Designing a minibinder against a Natrialba thioesterase superfamily protein

Target sequence: MSFTRTWTVRFSDTDPFGIAHYPRLIEAIHETSELFLESIGWPLWDLIDVHEIGIPLVSMNFDFTGQVSGGDEVDIRLQTTVGDSSLRFHYRAVHDGTIVFEGTEHRVCVPVNGASSISVPDEFRRALESAAR

Starting binder: MKLEIDVGGFKFRLEGDEEDREEMVKIMKKLLSFASKNGLGVKLSMSFKDFAFDHIPSDFFKTLRNLELEKLLN

Every structure and binding outcome here is a computed prediction, with no measured affinity behind it.

1. Problem: Binder L40 and L44 make backbone hydrogen bonds to target Y22 and F62, respectively; binder L72 grazes target P16, and K71 has no steady partner. Would the L40Q, L44K, K71L, L72M mutant bind better or worse than the parent sequence? Solution: Worse, by prediction, with no reliable pose. Lysine 44 may be unwelcome among hydrophobic target residues, but the swaps are not tested separately.

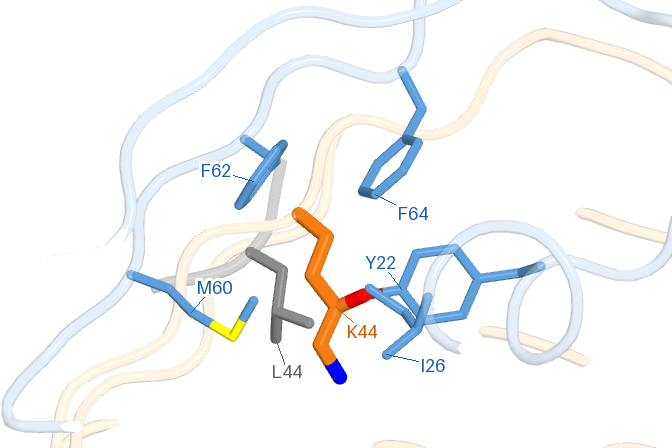
L44K near target Y22, I26, M60, F62 and F64, with the old side chain gray, the new one orange and target residues blue. The close-ups each come from a single predicted structure, whose polar contacts are dashed; a bond that most other predictions lack is treated as absent in the text.

2. Problem: Binder S45, in strand 3, hydrogen-bonds to target N61. How should S45N rank against the parent sequence? Solution: Level with it in predicted binding. Asparagine keeps the bond and adds packing against N61, so either polar side chain seems adequate.

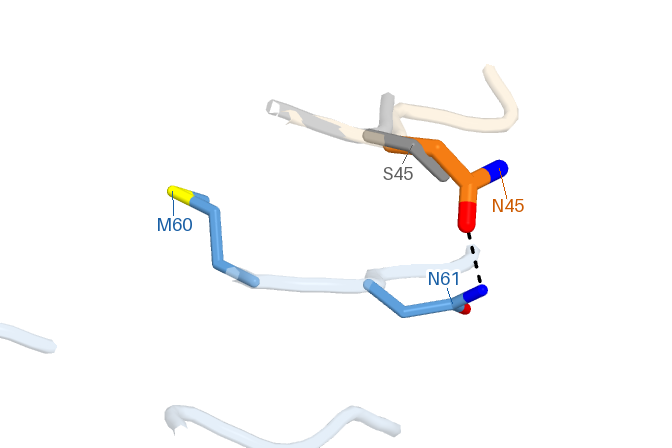
S45N beside target M60 and N61.

3. Problem: Binder F60, in helix 2, rests against target I26. Would dropping F60L from the panel mean missing a better binder? Solution: No, predicted binding is about the same. Leucine finds no steady partner, and the binder shifts. Its F61 and L64 lose packing, while its S36 reaches target Y22 and its N66 hydrogen-bonds to target H30, perhaps compensating.

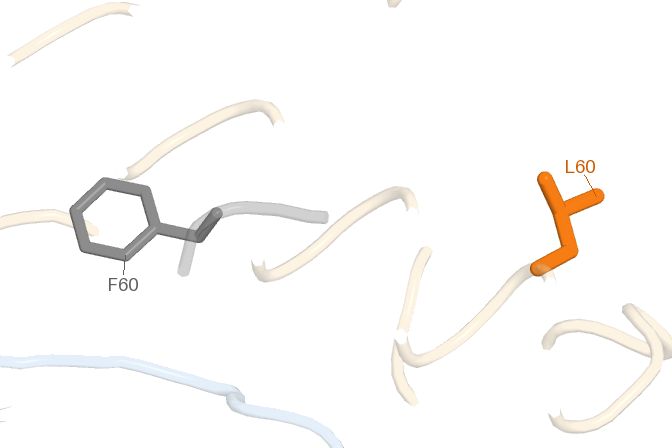
F60L, with the old binder overlaid on the new pose.

4. Problem: Binder F61, also in helix 2, lies against target I26 and H30. After F61T, how well does the binder bind? Solution: Probably about as well as before, the prediction says. Threonine makes no lasting contact, and in the shifted pose binder L64 leaves target P23 while binder F48 meets target V58. This helix appears to contribute little at present.

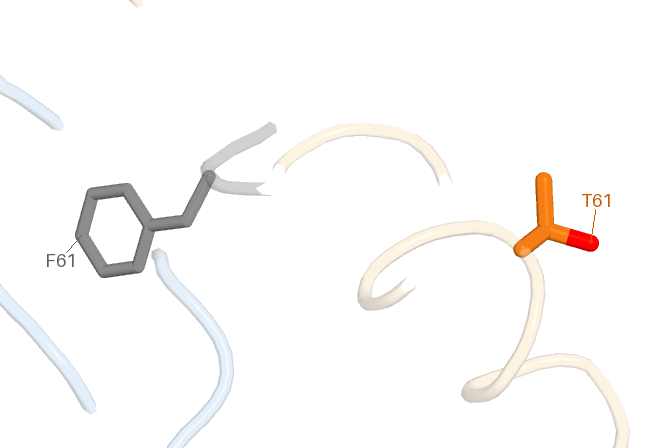
F61T, with the old binder overlaid on the new pose.

5. Problem: Binder loop residue F51 sits against target P56, V108, V110 and A115, and binder F60 against target I26. Would the F51V, F60D mutant bind better or worse? Solution: Neither; it is predicted to be about the same. Valine only brushes P56 and V110, and aspartate has no steady contact. The pose moves, and helix 2 loses contacts. A new salt bridge from binder K43 to target D63 may offset some of the loss.

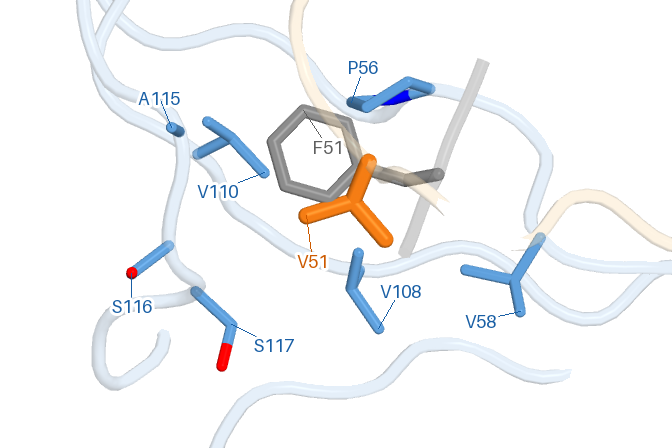
F51V near target P56, V58, V108, V110, A115, S116 and S117.

6. Problem: Binder F51 covers that same patch. Binder R65, in helix 2, leans on target R24 and E27, forming a salt bridge with E27 but facing a like charge in R24. How should F51N with R65K rank? Solution: Level with the parent sequence in predicted binding. Neither new side chain holds a contact, and helix 2 loses further packing as the binder moves. Binder L32 gains target P23, and binder K43 pairs with target D63, possibly balancing the losses.

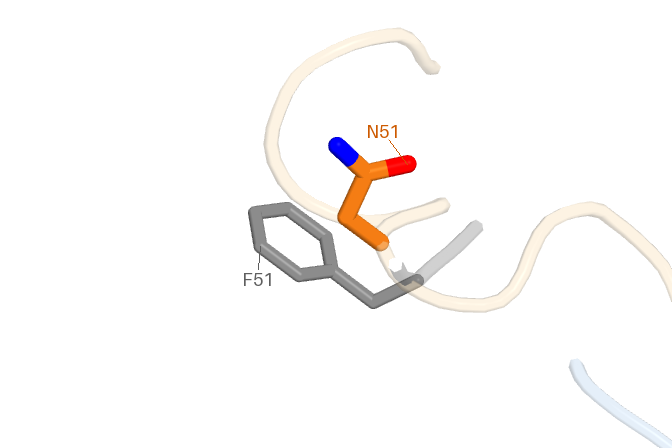
F51N, with the old binder overlaid on the new pose.

7. Problem: Binder S36, in helix 1, skims target H21 and Y22, and loop residue D50 skims target V58; binder F51 and R65 sit as just described. Would dropping the S36P, D50N, F51P, R65Q mutant mean missing a better binder? Solution: No, predicted binding declines, and no dependable pose emerges. Proline lacks a backbone NH and restricts the chain, so it could distort the helix or loop, though no single swap can be blamed.

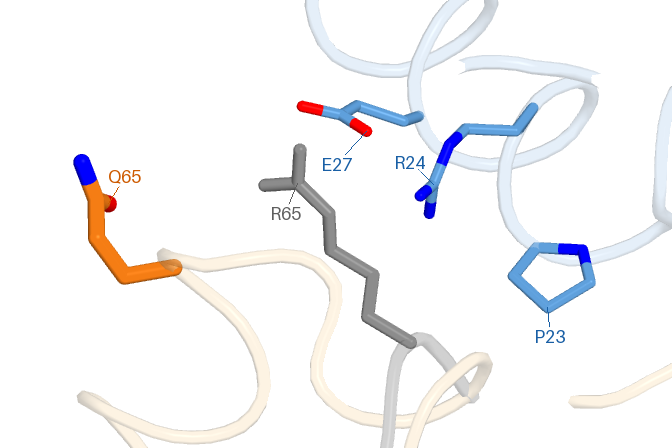
R65Q near target P23, R24 and E27, with the mutant overlaid on the parent's pose.

8. Problem: Binder G39, in the loop before strand 3, just reaches target Q67, while binder R65 meets target R24 and E27. After G39P and R65K, how well does the binder bind? Solution: Probably less well, as the prediction yields no trustworthy pose. Since R65K is tolerated in mutant 6, suspicion falls on proline, which may forbid a turn that glycine allows.

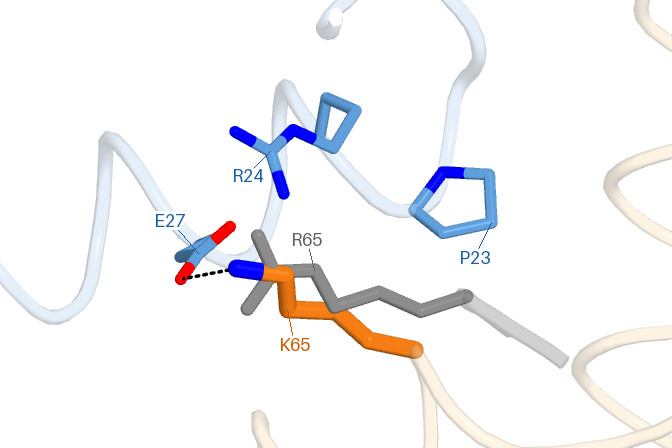
R65K near target P23, R24 and E27.

9. Problem: Binder L44 pairs its backbone with target F62. In helix 2, F61 touches target I26 and H30, E68 touches target H21 and P23, and K71 has no steady partner. Would the L44N, F61V, E68H, K71Q mutant bind better or worse? Solution: Worse, by prediction, and its placement is uncertain. As in mutant 1, position 44 turns polar, a plausible but unproven cause.

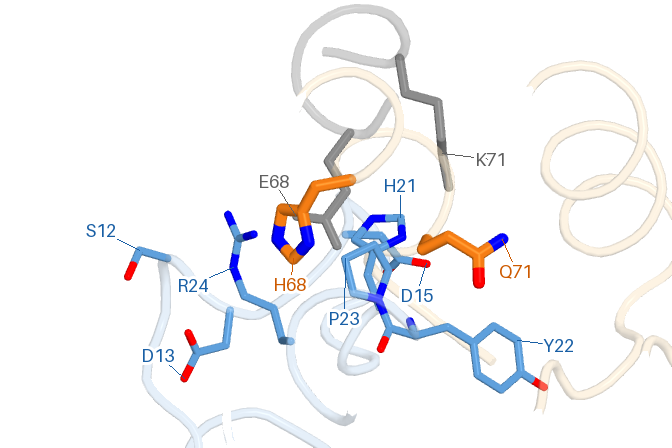
E68H and K71Q near target S12, D13, D15 and H21 through R24, with the mutant overlaid on the parent's pose.

10. Problem: Binder K37, in helix 1, has no steady contact, and loop residue G41 grazes target Y22 and F64. How should K37R with G41S rank? Solution: Above the parent sequence in predicted binding, so both swaps carry forward. Serine rests on target T65, and arginine just reaches target D15 and Q67. The pose shifts: binder K29 and L32 meet target P23, and binder S36 meets target H21, while binder K43 and F61 lose packing. Better seating of helix 1 may explain the gain, which neither swap can claim alone.

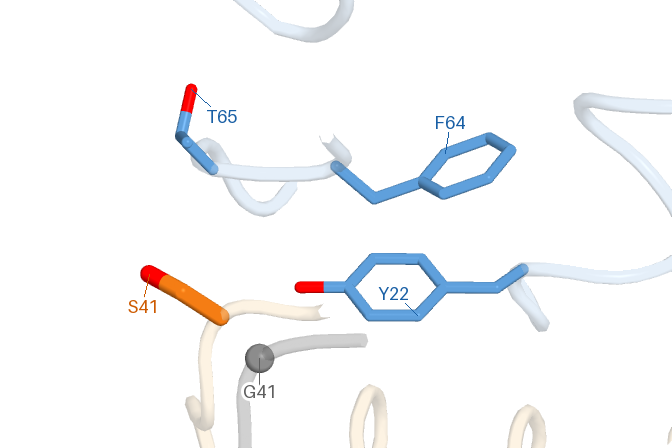
G41S near target Y22, F64 and T65.

11. Problem: Binder M46, in strand 3, meets target M60 through both backbone hydrogen bonding and packing. Would dropping M46V mean missing a better binder? Solution: Yes, it is predicted to bind far better, and it joins the parent sequence. Valine keeps both interactions. In the adjusted pose, binder F60 reaches target M60, and binder F61 regains target I26 and H30. Valine is compact and favors strands, so it may steady the pairing and let helix 2 settle closer.

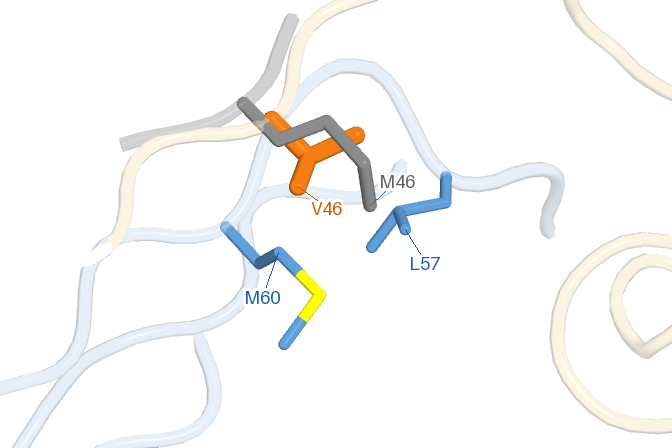
M46V beside target L57 and M60.

12. Problem: Binder S33, in helix 1, brushes target H21 and P23, and loop residue F53 lies against target I48, G54 and V112. Binder R65 now only grazes target E27, and L72 has no steady partner. After S33V, F53I, R65K and L72M, how well does the binder bind? Solution: Probably better, by prediction, and all four enter the parent sequence. Valine nestles against H21 and P23, and methionine also reaches H21. Isoleucine loses the loop's contacts at 53, while lysine still grazes E27. Nonpolar cover around H21 may outweigh the loss, but the swaps are not separated.

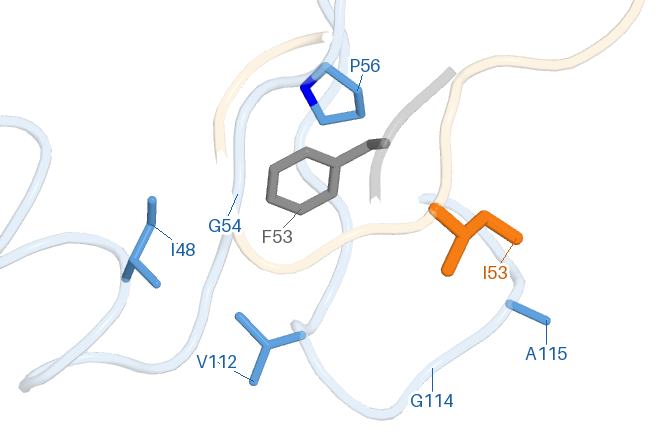
F53I near target I48, G54, P56, V112, G114 and A115.

13. Problem: In binder strand 3, V42 touches target Y22 and F64 and pairs with the F64 backbone; L44 touches F64 and pairs with target F62. Would the V42A, L44E mutant bind better or worse? Solution: Far worse, by prediction, with no credible pose. Shrinking one side chain and charging the other probably spoils the fit against these aromatic rings, and may weaken the strand itself.

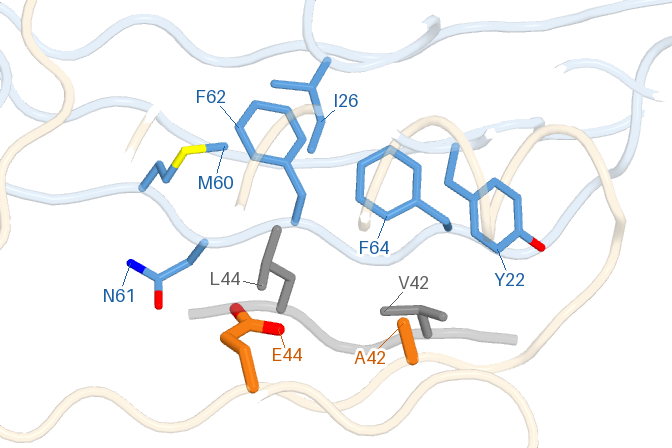
V42A and L44E near target Y22, I26, M60, N61, F62 and F64, with the mutant overlaid on the parent's pose.

14. Problem: Binder loop residue H55 hydrogen-bonds to the backbone of target V112, and binder F61 now covers target I26, H30 and L57. How should H55F with F61A rank? Solution: Below the parent sequence in predicted binding. Phenylalanine 55 trades the hydrogen bond for packing on L57, and alanine holds no contact. As the pose shifts, binder F60 leaves target M60 and binder L64 leaves target I26. F61 may matter more now than in mutant 4, or the lost hydrogen bond may be responsible.

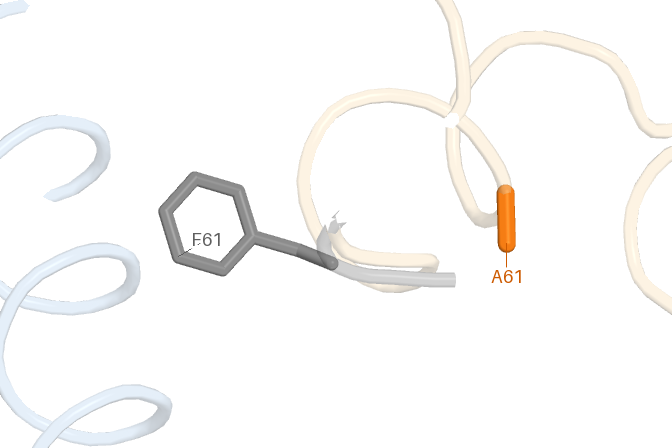
F61A, with the old binder overlaid on the new pose.

15. Problem: Binder L32 rests on target Y22 and P23. Binder S36 touches target H21 and Y22 and hydrogen-bonds with Y22 and Q67. Binder F51 covers target P56, V58, V108, V110 and S116, while A52 skims target P56 and L57. Would dropping the L32V, S36L, F51M, A52W mutant mean missing a better binder? Solution: No, predicted binding declines sharply, leaving no reliable pose. Leucine lacks serine's hydroxyl and may crowd the site, though the other swaps could contribute.

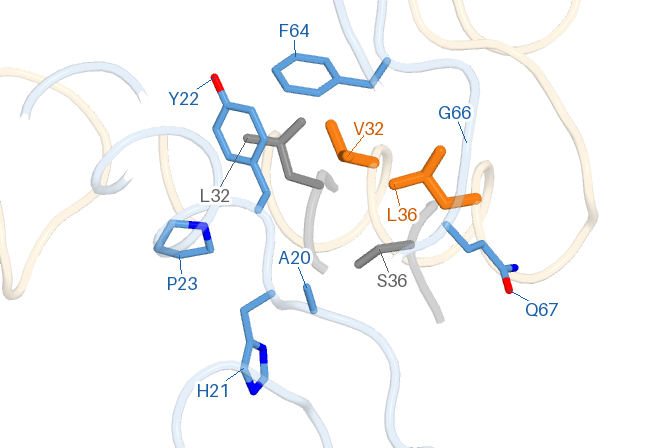
S36L and L32V near target A20, H21, Y22, P23, F64, G66 and Q67.

16. Problem: Binder K43, in strand 3, forms a salt bridge with target D63. After K43R, how well does the binder bind? Solution: Probably about as well, by prediction, so lysine stays. Arginine keeps the bridge, and binder P57 gains contact with target P56. Either positive side chain seems to serve.

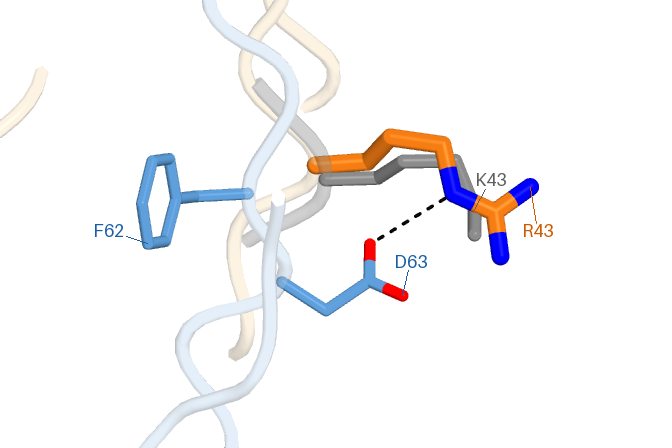
K43R beside target F62 and D63.

The best design is mutant 12, which carries S33V, K37R, G41S, M46V, F53I, R65K and L72M. It has a confidently modelled interface and is predicted to bind far better than the start.

Final binder: MKLEIDVGGFKFRLEGDEEDREEMVKIMKKLLVFASRNGLSVKLSVSFKDFAIDHIPSDFFKTLKNLELEKMLN

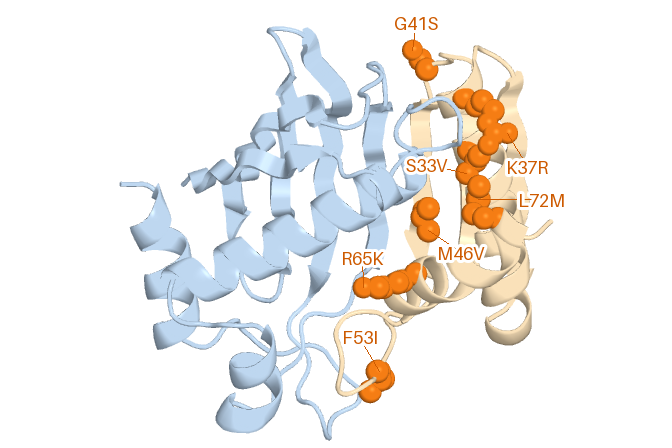
The final complex, with the target pale blue, the binder pale orange and side chains changed from the start as orange spheres.

The predictions favor a binder strand that pairs its backbone with target V58, M60, F62 and F64. Along it, they favor hydrophobic V42 and L44, a polar residue at 45 for target N61, and a positive charge at 43 for target D63. Valine at 46, against target M60, is the only swap shown to improve predicted binding by itself.

Around target H21, Y22 and P23, the favored design places nonpolar L32, V33 and M72 and a small, hydrogen-bonding S36. Its S41 meets target T65, and its R37 and E68 form salt bridges with target D15 and R24, respectively. Aromatic F60 and F61 cover target L57, M60, I26 and H30, and F51 covers the patch around target V108, although the starting design tolerates replacing each.

The predictions argue against polar or charged residues at binder 44, proline at 36 or 39, bulk at 36, shrinking 42, and removing H55 and F61 together. Each of these cautions is an inference from mutants carrying several swaps.